# Fitting a minibinder to an oily helical patch on an acyltransferase

Leucine, valine and aromatic side chains make a helical surface worth burying, but nearby arginines need water or a polar partner. A binder has to cover the first group while accommodating the second. That is the problem posed by this site on an acyltransferase from the Terrabacteria group, and the starting point is a 70-residue helical minibinder.

Target sequence: MLMRIGGGLGRRVRLFWARLRFPRARFGAACDVRSGLRLRLGPGASADFGPRCVLDNDLTIECTGRLEVGARTIFGHHCTLAACESVDIGEDCLIAEMVSIRDHDHCFDRLDVPTRDQGAAVAPVRIGRNVWLGTKVTVTKGVCIGDNAVVGANAVVTRDIPANAVAVGIPARVVRMREEA

Starting binder: SFKEYFLALGFSEEDYEEFMKRQAAYAKAKKNPSGDEKDKERLKEMEELMKEFDEIVEEYKKLMKEAKKQ

Backbone model:
Amino acid sequence: MLMRIGGGLGRRVRLFWARLRFPRARFGAACDVRSGLRLRLGPGASADFGPRCVLDNDLTIECTGRLEVGARTIFGHHCTLAACESVDIGEDCLIAEMVSIRDHDHCFDRLDVPTRDQGAAVAPVRIGRNVWLGTKVTVTKGVCIGDNAVVGANAVVTRDIPANAVAVGIPARVVRMREEA
Amino acid sequence: SFKEYFLALGFSEEDYEEFMKRQAAYAKAKKNPSGDEKDKERLKEMEELMKEFDEIVEEYKKLMKEAKKQ
Repeated sequence: MLMRIGGGLGRRVRLFWARLRFPRARFGAACDVRSGLRLRLGPGASADFGPRCVLDNDLTIECTGRLEVGARTIFGHHCTLAACESVDIGEDCLIAEMVSIRDHDHCFDRLDVPTRDQGAAVAPVRIGRNVWLGTKVTVTKGVCIGDNAVVGANAVVTRDIPANAVAVGIPARVVRMREEA
Repeated sequence: SFKEYFLALGFSEEDYEEFMKRQAAYAKAKKNPSGDEKDKERLKEMEELMKEFDEIVEEYKKLMKEAKKQ
């Protein structure tokens, strides 16, 4: 367990630890990496966190492709990220706790083969800037979420969400646009 | 000692061993700087990591001196 050092020194110690333990990942200046980070990078994979990101407790990240996160994006505790090909998240995002983002799913086109034996489909995920994903949101493969979008808690995002949209539900559907006063 | 600061900051024995392994690799690579571009990138990353640790230790020493005065 890392020493309990308050304020700015504590954050620096945790960031140093992260850079020591995950040398193939990049953590930008002043990132706040909390406890319990589980980051697995496959051969040739990359993970890049922009400056001033917050990685709250117990993030689980598996990356065999490319993960990029823009500056000042905040992940709440217990988020799960899985990037087989690519996951891009913009700057200034609020990713609430227990959010799941992955760019792949099992194939299940055949009834005569167990699902576990049908391989996986992969499609990149892109999340724009200034996006708010509520607690326990699930983002599935191939989804593009536009800038400034808001996704309500517990939503399951299976289709693209336009910029400035507010989307809710399972599956997520746009209920309004933020430009409307 | 160096190891004592490392452990006092809350790092594990395993963290220390990893740091020392990378420090040894850095020293070796610095002695032969004509490596390929990947080796140069690794060397720069190691240099930054070592600089960061030195700064952390200096900040820690300052905090300990201030606590001792009170």

All structures and outcomes here come from computation, and no affinity is measured. Each round mutates the best design so far, called the template, and is judged against it.

## Round 1: R22N, E45S, E52R, L63F

Binder R22 hydrogen-bonds to the backbone of target L20. On the binder's third helix, E45 grazes target P23, E52 pairs with R12 and leans on F16, and L63 meets L9.

The variant ranks far lower and has no reliable pose. Asparagine may be too short to reach the backbone, and E52R puts a positive charge beside a target arginine.

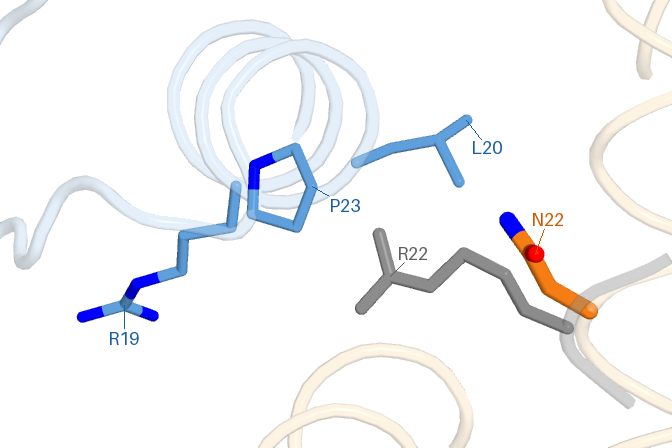
R22N overlaid on the template's pose near target R19, L20 and P23, with the old side chain gray, the new one orange and target residues blue. The close-ups each come from a single predicted structure, whose polar contacts are dashed; the text counts only contacts that most of the models share.

## Round 2: F11V, E45Y, L63V

From a binder loop, F11 covers target L2, V13, F16 and W17. Binder E45 skims target P23, and L63 rests on target L9.

These mutations are expected to hurt. The pose shifts: V11 keeps only target W17, V63 moves to I5, and Y45 lies against R19 and P23, hydrogen-bonding to the R19 backbone. Binder Y5 and F6 gain contacts, but E18 loses target L20. The gains probably cannot offset the reduced hydrophobic cover.

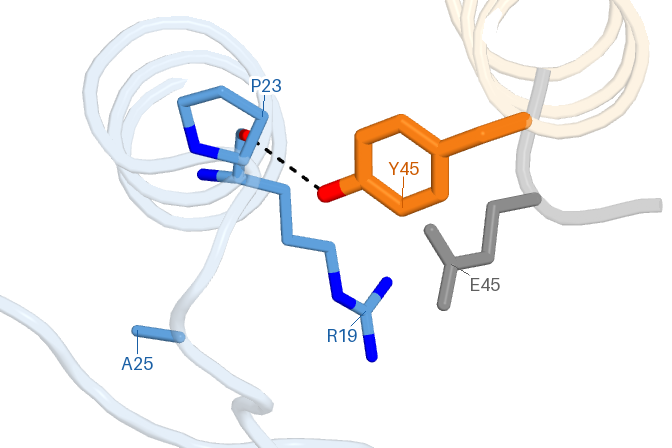
E45Y with target R19, P23 and A25.

## Round 3: L9M, E52D, F53W, E55D

Binder L9 brushes target L2, I5 and V13. Binder E52 and E55 form salt bridges with target R12, while E52 and F53 touch F16.

Affinity is expected to fall, and no dependable pose emerges. Aspartate keeps the charge but shortens the reach, and tryptophan may crowd target F16.

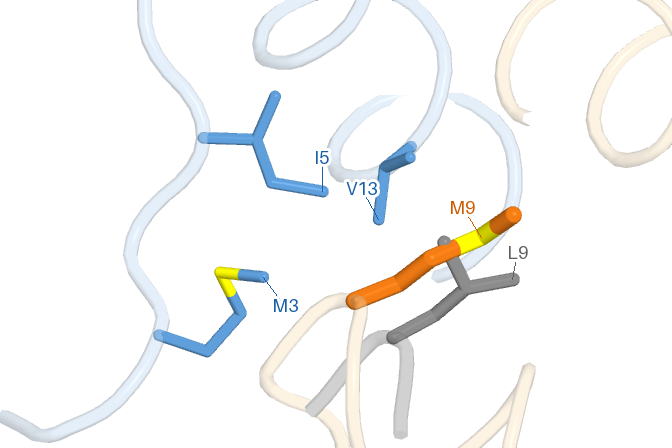
L9M beside target M3, I5 and V13.

## Round 4: F11I, L49A, F53H

All three original binder residues contact target F16, with F11 also covering L2, V13 and W17, and L49 reaching R19.

This combination is expected to hurt badly. The binding mode becomes uncertain, plausibly because each replacement offers the F16 ring less nonpolar surface.

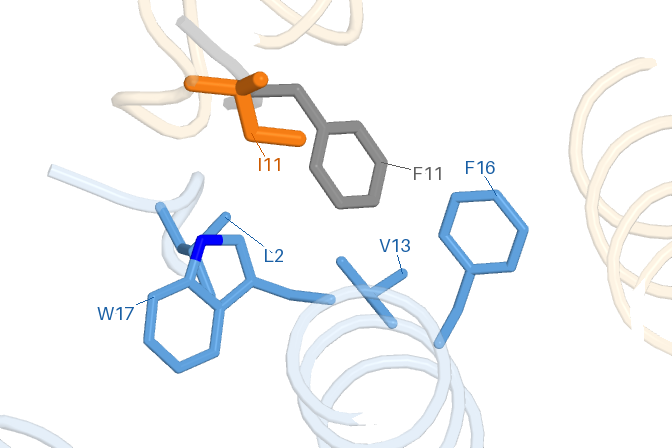
F11I placed on the template's pose, with target L2, V13, F16 and W17.

## Round 5: L9E, E55D, L63D

Binder L9 lightly touches target L2, I5 and V13, binder E55 pairs with R12, and binder L63 sits against target L9.

The design ranks lower, without a trustworthy pose. Carboxylates are costly to pull out of water, so they likely suit these oily neighbors poorly.

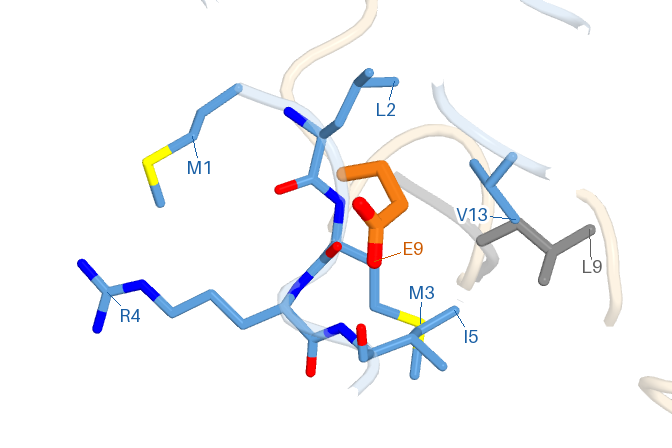
L9E overlaid on the template's pose near target M1, L2, M3, R4, I5 and V13.

## Round 6: A8Y, E18Y, F19R

Binder A8 just reaches target M3. On the binder's second helix, E18 and F19 lie against target L20, and F19 also meets F16.

A sharp drop in affinity is expected, and the pose is unresolved. F19R is a suspect, since it brings charge to a hydrophobic contact, though either tyrosine could contribute.

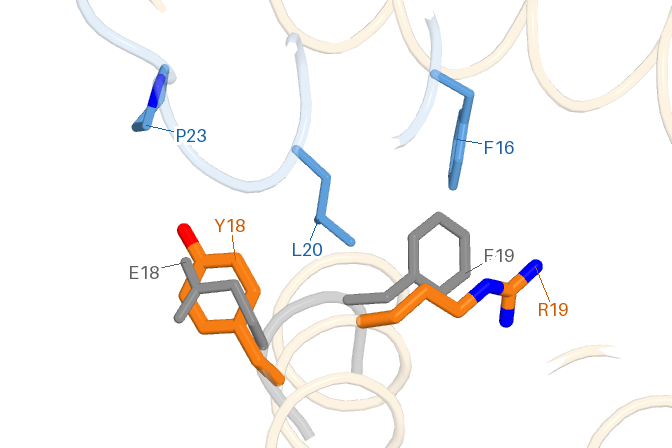
E18Y and F19R on the template's pose, with target F16, L20 and P23.

## Round 7: F6M, E55D, E59L, L63H

Binder F6 contacts target F16, E55 pairs with target R12, and E59 and L63 both touch target L9.

The set is expected to reduce affinity. With no convincing pose, the cause is unclear, though flexible methionine may replace a ring poorly, and histidine is more polar than leucine.

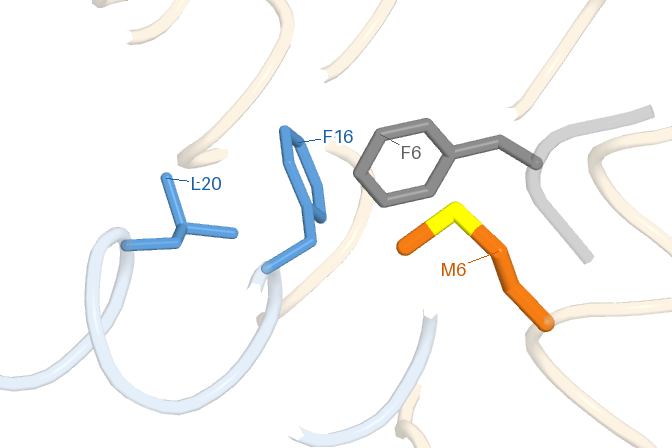
F6M superimposed on the template's pose beside target F16 and L20.

## Round 8: L9Y, E18M, R22H

Binder L9 sits at the fringe of target L2, I5 and V13. Binder E18 touches the side chain of target L20, and R22 bonds to its backbone.

The result ranks much lower and cannot be placed with confidence. Histidine lacks arginine's reach, and tyrosine may be too bulky for the space.

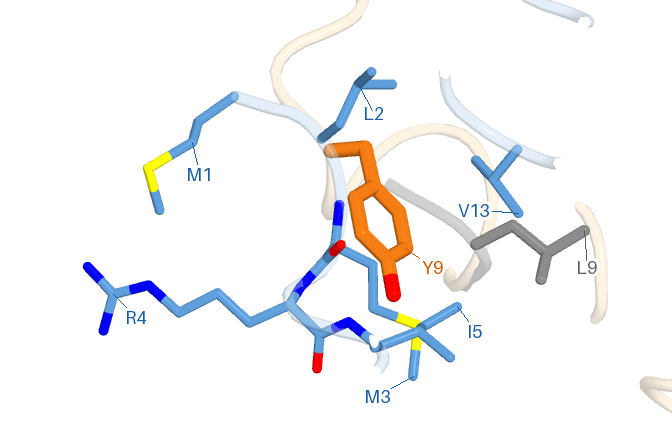
L9Y on the template's pose among target M1, L2, M3, R4, I5 and V13.

## Round 9: A8K, R22E, E55F, I56L

Binder A8 grazes target M3, R22 bonds to the L20 backbone, E55 pairs with R12, and I56 nestles against R12, V13 and F16.

Together they are expected to hurt severely, and the pose is uncertain. Glutamate cannot donate arginine's hydrogen bond and phenylalanine cannot form a salt bridge, so lost polar contacts may be responsible.

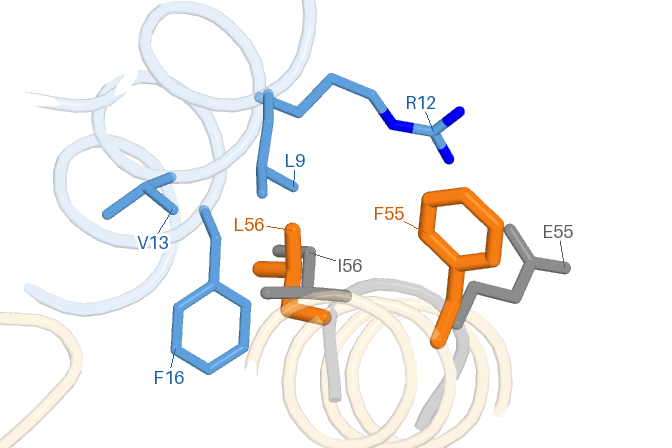
I56L and E55F with target L9, R12, V13 and F16.

## Round 10: F6I, E55Y

Binder F6 leans on target F16, and binder E55 offsets the charge of target R12.

This pair ranks far below the template, with no settled pose. Losing the aromatic contact, the charge pairing or both could explain it.

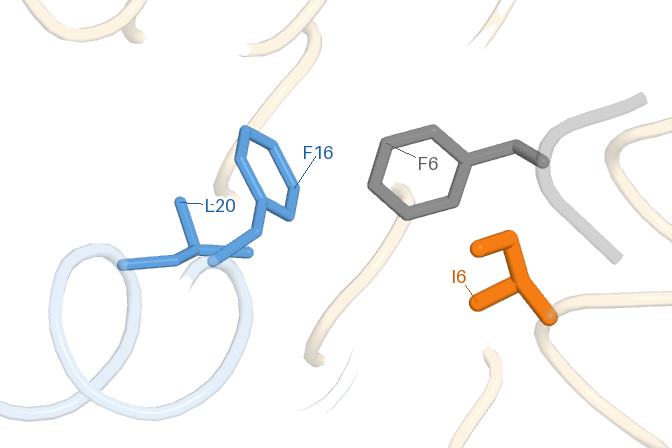
F6I overlaid on the template's pose near target F16 and L20.

## Round 11: R22E, L49M, F53M, E55D

Binder L49 and F53 flank target F16, with L49 also touching R19. Binder R22 holds the target's L20 backbone, and E55 pairs with R12.

Affinity is expected to drop steeply, and the pose is unreliable. The methionines preserve hydrophobicity, but their flexibility may add to the cost of removing R22's hydrogen bond.

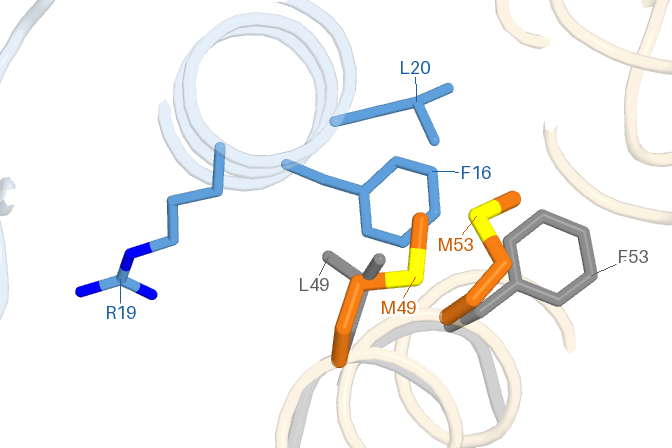
L49M and F53M on the template's pose, with target F16, R19 and L20.

## Round 12: E45Q, F53L

Binder E45 makes glancing contact with target P23, and binder F53 presses on target F16.

The pair is expected to help and becomes the template. Q45 grazes target P23 and R26, and L53 keeps F16. Binder R22 adds a hydrogen bond to the target's R19 backbone, while L49 gains L20. A smaller leucine may let the helices settle closer, though its effect cannot be separated from glutamine's.

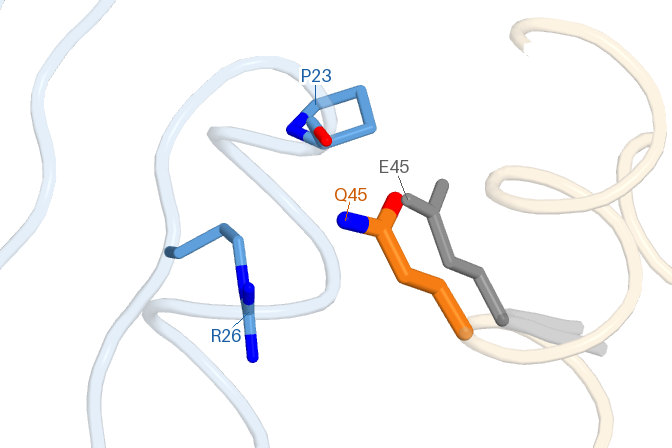
E45Q beside target P23 and R26.

## Round 13: F11L, Q23K, Y60L

Binder F11 spans target L2, V13, F16 and W17. Binder Q23 has no lasting target contact, and Y60 now only skims target L9.

This variant ranks higher, so all three mutations carry forward. L11 retains target V13, F16 and W17, while K23 and L60 make no persistent contact. Binder L9 gains target V13, and I56 loses F16. Leucine seems to cover the patch better than valine did, but these contacts do not clearly explain the gain.

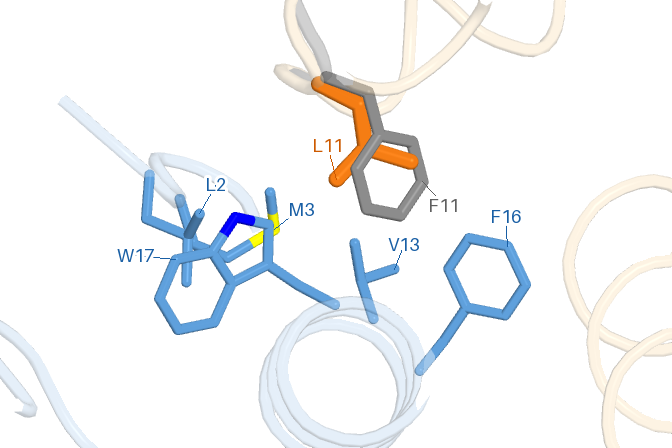
F11L with target L2, M3, V13, F16 and W17.

## Round 14: L9F, L11M, D15A, E59I

Binder L9 and L11 share target V13, and L11 also covers F16 and W17. Binder D15 forms a salt bridge with target R21, and E59 touches target L9.

The mutations are expected to reduce affinity greatly, leaving no credible pose. Alanine cannot pair with R21, and phenylalanine may crowd the neighboring loop.

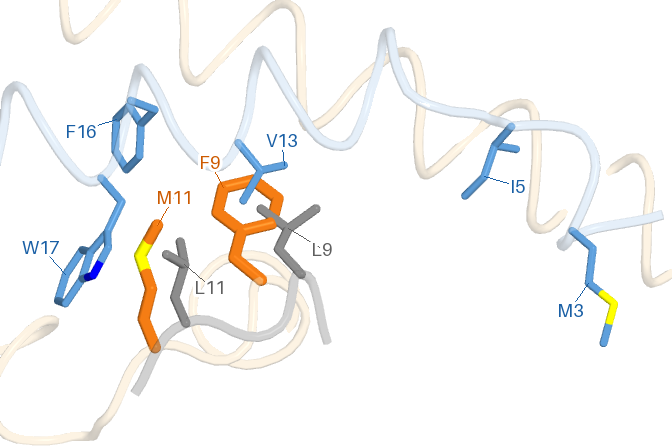
L11M and L9F near target M3, I5, V13, F16 and W17.

## Round 15: S12F, L53I

Binder S12 is a loop residue without a regular target partner, while binder L53 contacts target F16.

The ranking is essentially unchanged, and the template stays. F12 finds no stable partner and I53 still meets target F16, suggesting that either aliphatic isomer fits there.

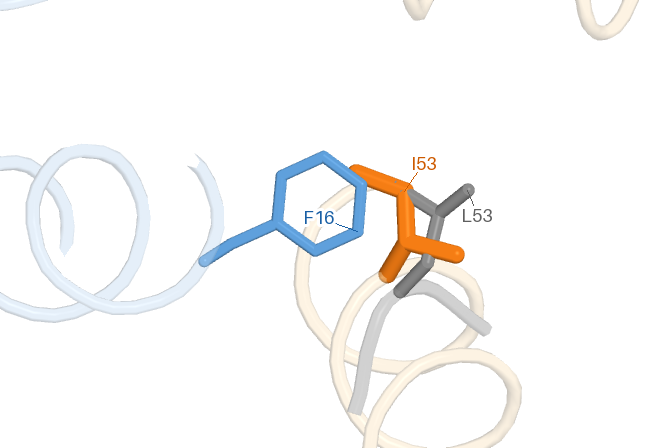
L53I next to target F16.

## Round 16: E18I, F19Y, K31A, I56L

Binder E18 touches target L20, F19 covers F16 and L20, and I56 meets L9, R12 and V13. Binder K31 has no consistent target contact.

The combination is expected to enhance affinity and is kept. I18 contacts target L20 and R21, Y19 preserves the ring's contacts, L56 trades target L9 for F16, and A31 stays uninvolved. Binder R22 gains target P23 and E52 picks up F16, while E55 loses its salt bridge to R12.

Fuller nonpolar packing around target F16 and L20 is the likely benefit. I56L also appears in round 9, a reminder that a group's outcome says little about each member.

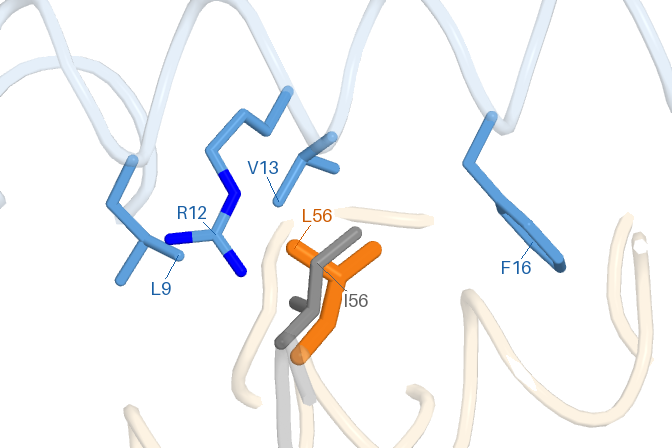
I56L with target L9, R12, V13 and F16.

## The final design

The best design combines the mutations of rounds 12, 13 and 16. It ranks far higher than the start, and its interface is predicted with confidence.

Final binder: SFKEYFLALGLSEEDYEIYMKRKAAYAKAKANPSGDEKDKERLKQMEELMKELDELVEELKKLMKEAKKQ

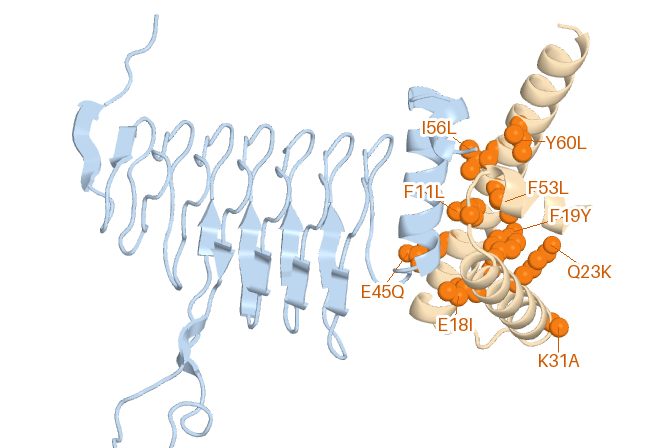
The whole final complex, with the target pale blue, the binder pale orange and side chains that differ from the start as orange spheres.

## What this target wants

The predictions favor a hydrophobic collar around target F16, built from binder F6, L11, Y19, L49, L53 and L56. Rings serve at positions 6 and 19, leucine at 11, 49 and 56, and leucine or isoleucine at 53. Binder L9, I18 and L63 extend the cover to target V13, L20 and I5, respectively.

At the rim, they favor a long hydrogen-bond donor, binder R22, for the backbone of target R19 and L20, and acids for the target's arginines. In the final model, binder E14 and D15 pair with R21, E41 with R26, and E52 with R19. D15 also hydrogen-bonds to target W17, whereas the salt bridges to R12 appear dispensable.

The predictions disfavor replacing binder R22, putting charge at positions 9, 19 or 63, using a small residue at 11 or 49, and placing bulky rings at 9. Each warning rests on mutations made in groups, so none is established in isolation.